Mutating a minibinder against a DUF305 domain-containing protein

The target, a DUF305 domain-containing protein: MKSPSQFRQLVSNLMSVCNLGIEKFGDETAYLVAMNNSMERMMYDMVVSPTGALDHDFVEMMTPHHRGAIDMAQNYLRFGSNEQLKRIAQEIIVDQQQEIAAMRLAIGEQLPPSVPAPTQVGKY

The starting binder: VKISPEDKRTLKRHYRKHLRLARLAGNPKPAWSREEIARQLRNTIFPDEPYTVEDLLKALEGIE

Co-folded model of the target and the binder:
Amino acid sequence: MKSPSQFRQLVSNLMSVCNLGIEKFGDETAYLVAMNNSMERMMYDMVVSPTGALDHDFVEMMTPHHRGAIDMAQNYLRFGSNEQLKRIAQEIIVDQQQEIAAMRLAIGEQLPPSVPAPTQVGKY
Amino acid sequence: VKISPEDKRTLKRHYRKHLRLARLAGNPKPAWSREEIARQLRNTIFPDEPYTVEDLLKALEGIE
Repeated sequence: MKSPSQFRQLVSNLMSVCNLGIEKFGDETAYLVAMNNSMERMMYDMVVSPTGALDHDFVEMMTPHHRGAIDMAQNYLRFGSNEQLKRIAQEIIVDQQQEIAAMRLAIGEQLPPSVPAPTQVGKY
Repeated sequence: VKISPEDKRTLKRHYRKHLRLARLAGNPKPAWSREEIARQLRNTIFPDEPYTVEDLLKALEGIE
């Protein structure tokens, strides 16, 4: 790949092919758009500049890969109706978040704190 | 609030996996505390259940 703009054009061209023939099917069309957007961001973010440190470069490539899978699972939870697939999607989210944390731990990186859940109070 | 037996099994399974991942990563302590794991699981696995983080923490006591 000779330049970032050439890579972005390649990704854009591939996504245009993936979007061909998407017809408006209400929720299914919106789901397919969301999935294609998640894939595009993932592919873009996975092209990292190598540092010569294989372990570090592995983690930096795998982190956005896992983030993409989490996003796709979240897309299914938003649009899907199969209860078994919903449980599998929930498992994917938890497992891949924990794997990101473990990979970063393995190379000595600091971990971001967990996001709080402040909405459990019906305070008004 | 009482956690159903099925939900307790799910909670413990995920926490034990997190402990296993820490050992695989070569660390004696997991990346997230019990409270952080309880919060993650409440938000992701049990979003519609009335469980508090404290309820989930109590269910995780003694798990290794």

All structures and binding effects here are computed predictions, not experimental measurements.

1. What does p.Asn27Leu + p.Leu41Phe + p.Arg42Met do to the starting binder? Its loop residue Asn27 rests on target Leu105, while in helix 2 Leu41 meets target Val94 and Arg42 has no lasting partner. The combination is expected to hurt greatly. The binder can no longer be placed reliably on the target. An aromatic ring may be too bulky at position 41, but any of the three mutations could be responsible.

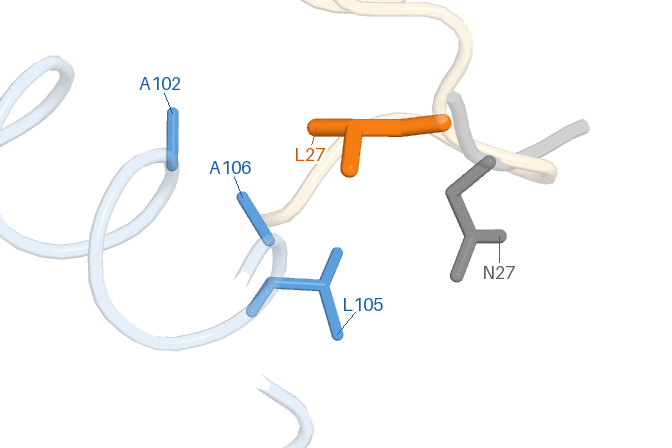
The p.Asn27Leu site, with the old side chain in gray, the new one in orange and target Ala102, Leu105 and Ala106 in blue. These views use one predicted model apiece and draw its polar contacts as dashes; the discussion ignores those that don't recur across predictions.

2. How does the starting binder respond to p.His14Lys + p.Lys29Met? In helix 1, His14 hydrogen-bonds to target Glu91 and lies against target Val94, while loop residue Lys29 only grazes target Leu105. This pair is expected to hurt, and no dependable binding mode emerges. Losing His14 is the likelier cause, since a flexible lysine may not replace a ring that both bonds and packs, though neither mutation is tested alone.

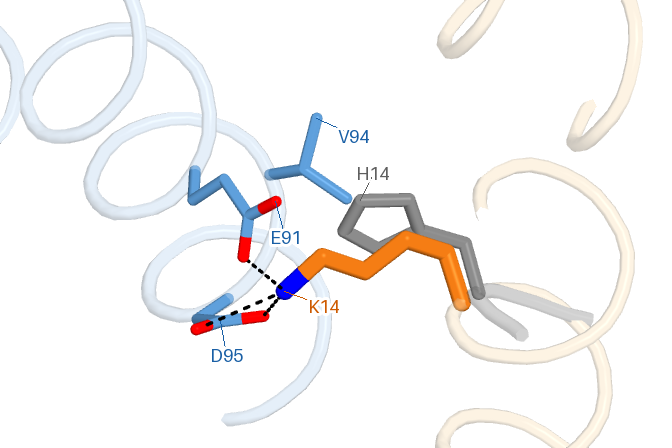
The p.His14Lys site beside target Glu91, Val94 and Asp95.

3. Binder Arg42, in helix 2, makes no consistent contact with the target, so what follows from p.Arg42Gly? The mutation is expected to hurt. Gly42 has no partner either, but nearby binder Gln40 loses its hydrogen bond to target Gln97. Glycine is a poor helix former and may loosen the helix that presents the contacting residues.

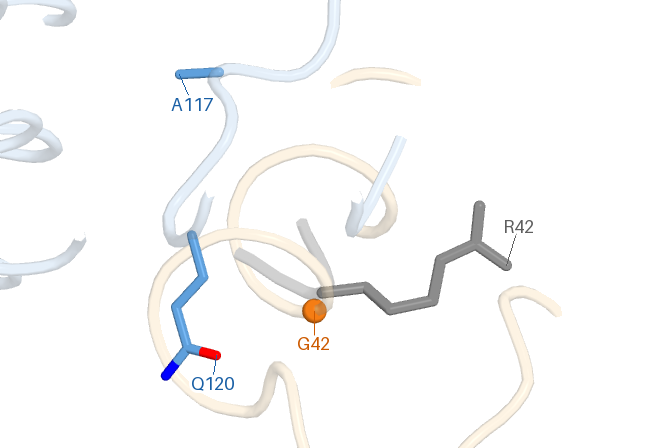
The p.Arg42Gly site with target Ala117 and Gln120.

4. What happens with p.Ile45Ala, at a helix 2 position that sits against target Gln90 and Val94? It is expected to hurt, so the starting binder remains the best design so far. The variant's placement is uncertain. Alanine's lone methyl group is probably too short to cover the surface that isoleucine buries.

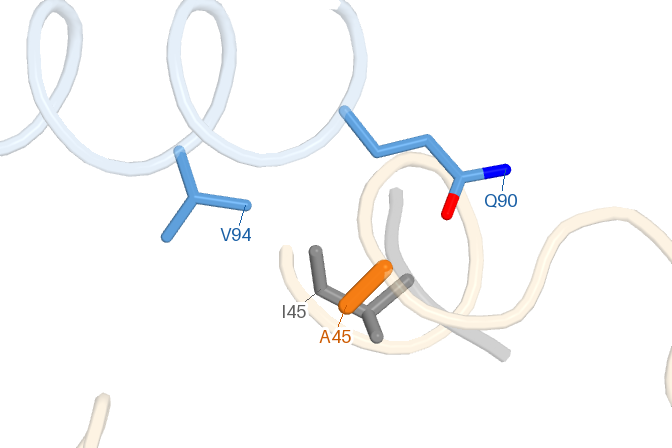
The p.Ile45Ala site with target Gln90 and Val94.

5. Binder Thr44, also in helix 2, touches target Ile93 and Val94. How does p.Thr44Val fare? It is expected to help and is carried forward. Val44 keeps both contacts and adds packing and a backbone hydrogen bond with target Gln90. Target Gln98 gains a backbone hydrogen bond with binder His14 and contact with binder Lys17, but loses its bond to binder Gln40. Valine has threonine's shape with a methyl in place of the hydroxyl, which likely suits this nonpolar patch.

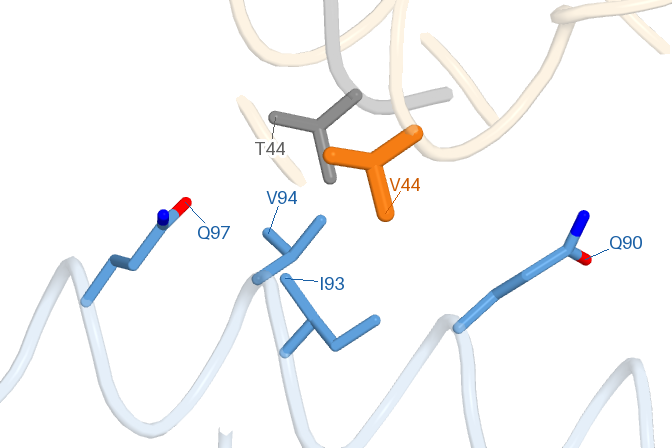
The p.Thr44Val site among target Gln90, Ile93, Val94 and Gln97.

6. What comes of adding p.His18Glu + p.Arg39Gln? In the best design so far, His18 of helix 1 both leans on and hydrogen-bonds to target Gln98, and Arg39 of helix 2 has no stable contact. Together they are expected to help, and both stay. Glu18 retains just the hydrogen bond, and Gln39 remains unengaged. The binder shifts: its His14 gains a hydrogen bond to target Gln98, its Lys17 trades packing there for a salt bridge to target Glu99, and its Gln40 leaves target Val94. The new polar links may explain the gain, which cannot be assigned to either mutation.

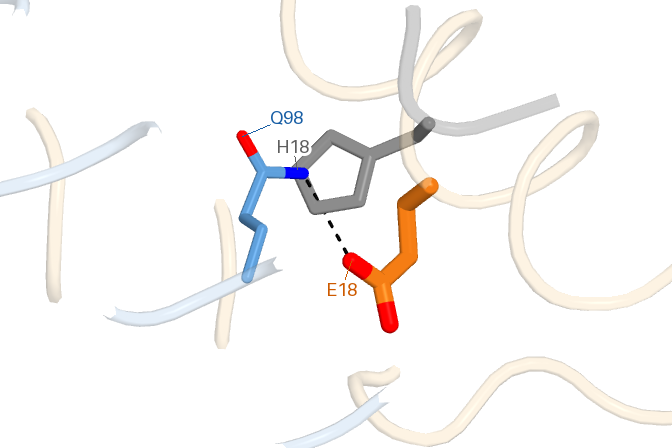
The p.His18Glu site beside target Gln98.

7. In binder helix 1, Thr10 lightly brushes target Glu91. What is the effect of p.Thr10Ile? This design is expected to hurt binding and is set aside. The binder moves, and Ile10 only skims target Arg87 and Glu91. A hydrophobic side chain may have little to offer at this charged edge, although such faint contacts do not settle the cause.

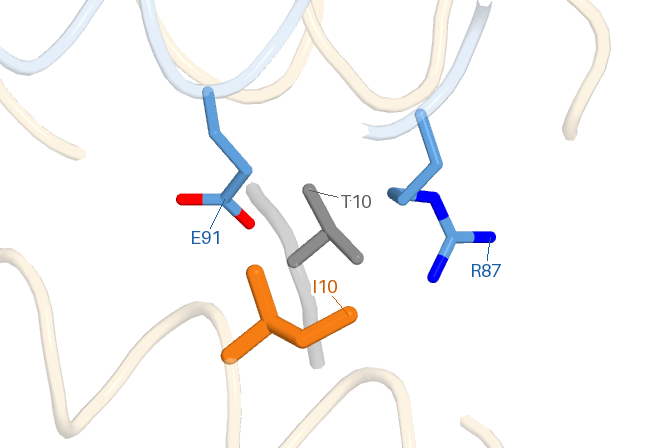
The p.Thr10Ile site with target Arg87 and Glu91.

8. How does p.Asn27Lys play out in the binder's loop, where Asn27 lies against target Leu105? The mutation is expected to help and joins the best design so far. Lys27 touches the same leucine, with the binder sitting differently on the target. The contacts offer no clear explanation, but a longer side chain might cover the leucine better while leaving its polar tip in water.

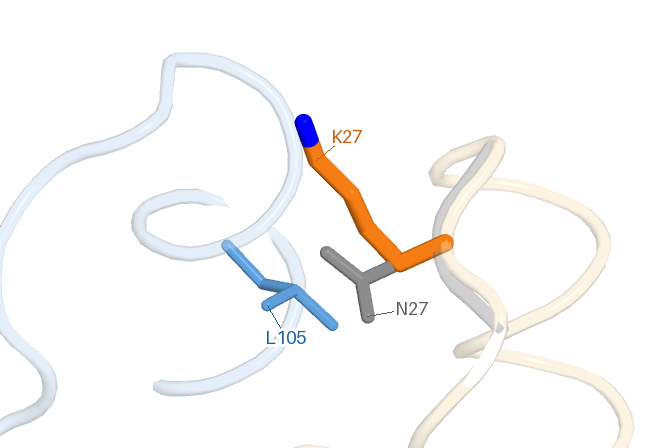
The p.Asn27Lys site at target Leu105, with the old binder overlaid on the new pose.

9. What about p.Trp32Tyr + p.Gln40Leu + p.Asn43Glu? Binder loop residue Trp32 contacts target Gln97, Gln98 and Ser114; in helix 2, Gln40 hydrogen-bonds to target Gln97 and Asn43 has no regular partner. The trio is expected to help, and all three are kept. Tyr32 settles on target Gln98 and Ala101, Leu40 reaches target Val94, and Glu43 stays free. Binder Ile37 now meets target Gln98, while binder Ala31 leaves target Leu111. More nonpolar cover around target Val94 is a plausible reason, but the individual contributions are unknown.

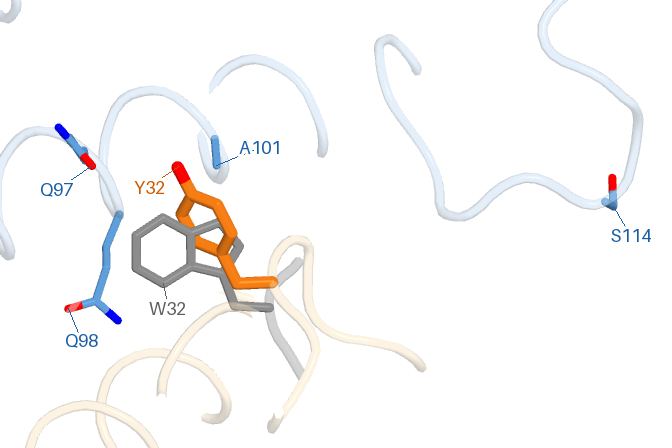
The p.Trp32Tyr site with target Gln97, Gln98, Ala101 and Ser114.

10. Binder Val44 nestles against target Gln90, Ile93 and Val94, with a backbone hydrogen bond to that glutamine. What does p.Val44Ile bring? Little change is expected, so valine stays. Ile44 makes the same contacts, while binder Leu40 loses touch with target Val94. Either branched hydrophobic residue seems to fit, with no net benefit from the extra carbon.

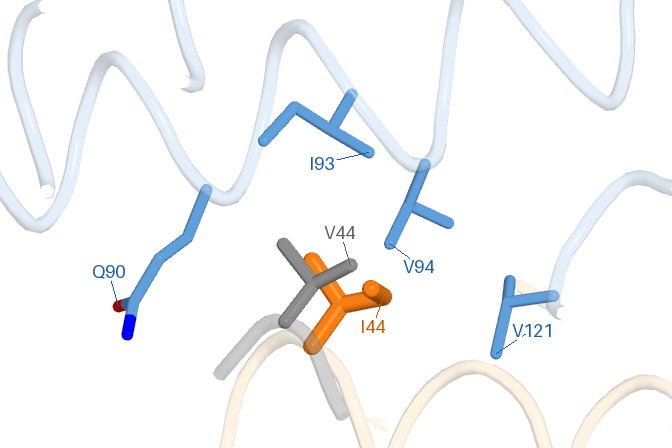
The p.Val44Ile site with target Gln90, Ile93, Val94 and Val121.

11. With binder Lys27 resting on target Leu105 and binder Leu41 on target Val94, how does p.Lys27Arg + p.Leu41Tyr turn out? It is expected to hurt severely, leaving no trustworthy arrangement of the complex. As in design 1, an aromatic residue at position 41 accompanies a large loss, which suggests crowding. Both designs also alter position 27, however, so the ring's role is unproven.

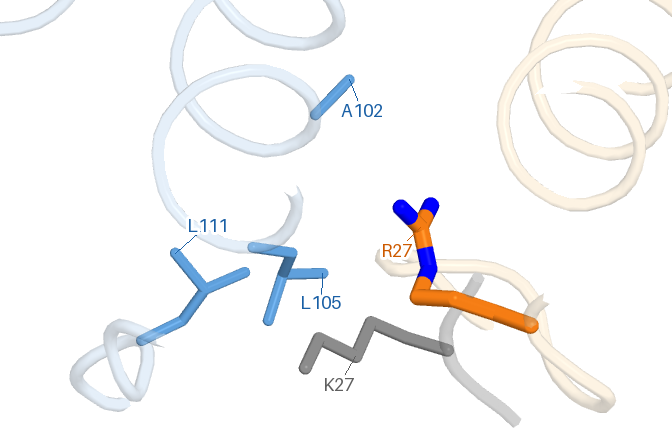
The p.Lys27Arg site with target Ala102, Leu105 and Leu111.

12. Binder Glu18 hydrogen-bonds to target Gln98. What if p.Glu18His restores the original helix 1 residue? This is expected neither to help nor to hurt, and Glu18 is retained. His18 keeps the bond and adds packing and a backbone hydrogen bond with the same glutamine. Among other adjustments, binder Tyr32 exchanges its contact with target Gln98 for a bond to target Gln97, and binder His14 loses a bond to target Gln98. Gains and losses may cancel, and a negative charge at position 18 appears unnecessary here.

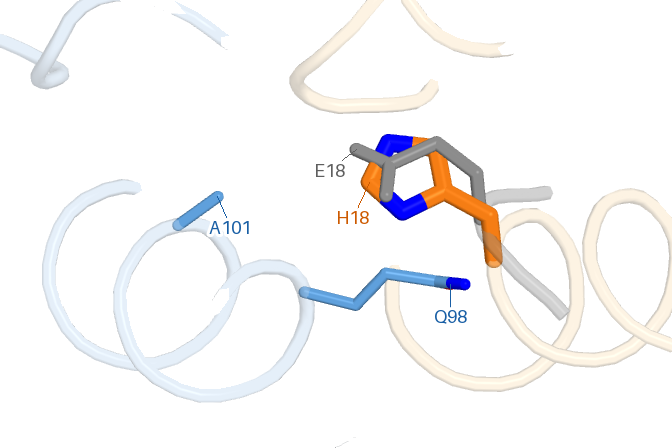
The p.Glu18His site with target Gln98 and Ala101.

13. What does p.Lys27Gln do where the binder's loop meets target Leu105? Predicted binding is about the same, and Lys27 stays. Gln27 maintains the contact, so a positive charge seems dispensable. Glutamine and lysine are both longer than the original asparagine, consistent with reach being the useful property.

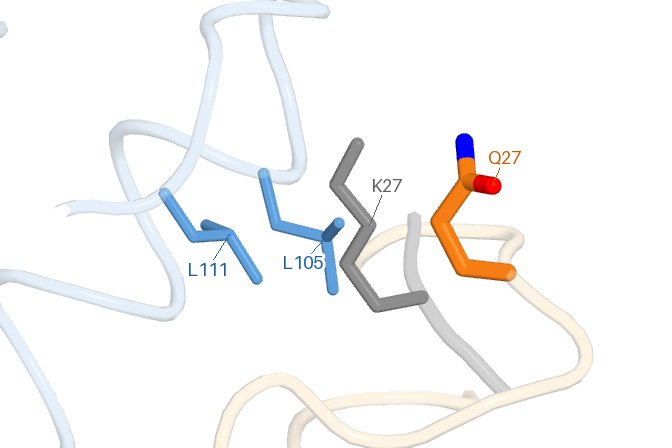
The p.Lys27Gln site with target Leu105 and Leu111.

14. How does p.Thr10Asp + p.Leu21Tyr + p.Ala31Tyr compare with the best design so far? In helix 1, Thr10 grazes target Arg87 and Glu91, and Leu21 lies on target Gln98 and Ala102; loop residue Ala31 touches target Ala101 and Leu105. The set is expected to hurt. Asp10 forms a salt bridge with target Arg87 but sits near the like charge of target Glu91. Tyr21 keeps leucine's partners, and Tyr31 contacts target Ala101, Leu111 and Ser114 while bonding to the target backbone at Pro112 and Ser114. However, binder Lys17, Ala25 and Ile37 lose their respective contacts with target Glu99, Ala106 and Gln98. Repulsion and these losses may outweigh the additions.

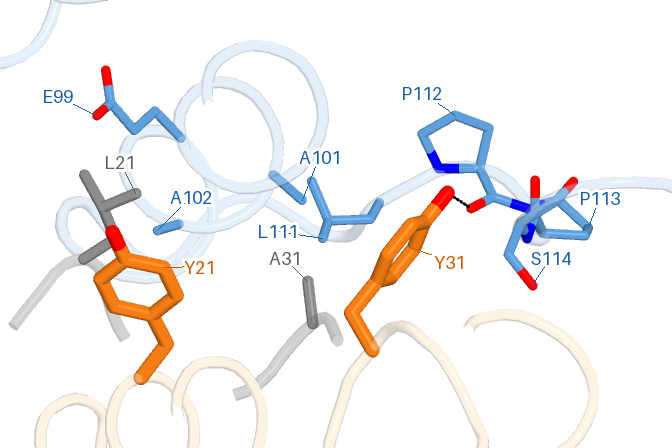
The p.Ala31Tyr and p.Leu21Tyr sites, with target residues including Glu99, Ala101, Ala102, Leu111, Pro112 and Ser114.

15. What results from p.Arg13Ile + p.Ala25Tyr + p.Ile37Thr? In binder helix 1, Arg13 forms a salt bridge with target Glu91 close to the positive target Arg87, and Ala25 fits against target Leu105 and Ala106. In helix 2, Ile37 touches target Gln98. These mutations are expected to hurt badly, and the binder finds no reliable position. The missing salt bridge, a large ring in alanine's space and a more polar residue in helix 2 could each contribute.

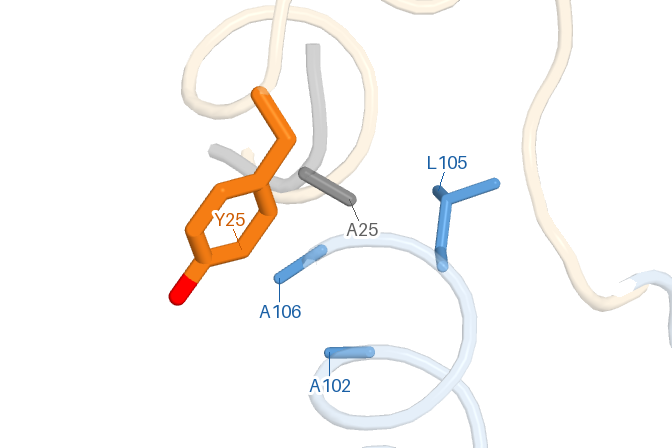
The p.Ala25Tyr site with target Ala102, Leu105 and Ala106.

16. Binder Leu21 rests on target Gln98 and Ala102. What does p.Leu21Tyr do alone? It is expected to make little difference, so leucine remains. Tyr21 holds the same partners, while binder Lys17 loses its salt bridge to target Glu99 and binder Ala25 parts from target Ala106. Those losses appear tolerable, so the setback in design 14 probably involves Asp10, Tyr31 or the way the mutations combine.

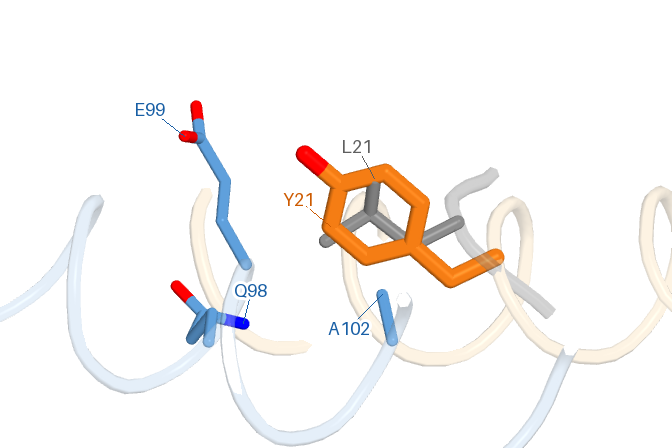
The p.Leu21Tyr site with target Gln98, Glu99 and Ala102.

17. Where does p.Ile37Thr + p.Pro47Asn lead? Binder Ile37 lies against target Gln98, and Pro47, in the loop after helix 2, just brushes target Gln90. The pair is expected to hurt greatly, with no well-defined complex. Thr37 also appears in design 15, which casts suspicion on it, but it is never tested alone, and losing proline's rigidity could also unsettle the binder.

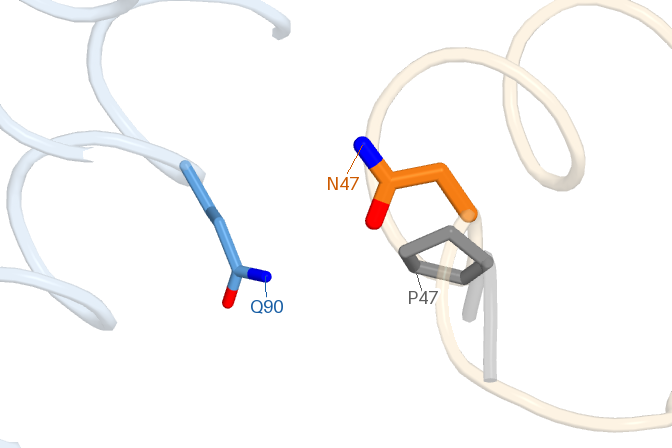
The p.Pro47Asn site near target Gln90, with the variant overlaid on the earlier design's pose.

The best design overall is design 9, whose predicted binding is far better than that of the starting binder and whose interface is modelled with confidence. It carries p.His18Glu + p.Asn27Lys + p.Trp32Tyr + p.Arg39Gln + p.Gln40Leu + p.Asn43Glu + p.Thr44Val.

Its sequence: VKISPEDKRTLKRHYRKELRLARLAGKPKPAYSREEIAQLLREVIFPDEPYTVEDLLKALEGIE

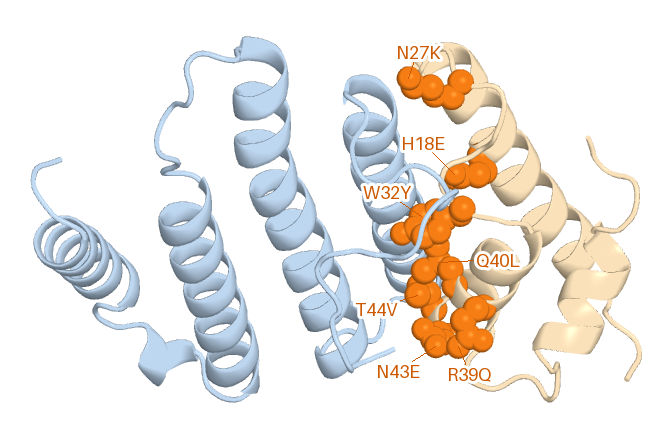
The whole final complex, with the target in pale blue, the binder in pale orange and side chains that differ from the start as orange spheres.

The predictions favor a binder that covers the target's helical surface from Arg87 to Ala106 and matches its chemistry along the way. Around target Val94, that means aliphatic side chains: binder Leu40, Leu41, Ile45 and either valine or isoleucine at 44. The target's acidic Glu91, Asp95 and Glu99 are met by binder Arg13, His14 and Lys17. Target Gln98 takes a hydrogen bond from glutamate or histidine at binder position 18, with packing from binder Tyr32, Ile37 and leucine or tyrosine at 21. At target Leu105, the favored binder has a small Ala25 and a long, polar-tipped lysine or glutamine at 27.

On the evidence of single mutations, the predictions disfavor glycine at binder position 42, alanine at 45 and isoleucine at 10. Aromatic residues at 25 or 41, threonine at 37 and lysine at 14 also look best avoided, though each appears only alongside other mutations. Added contacts do not by themselves ensure better predicted binding, and even a residue with no target partner can matter.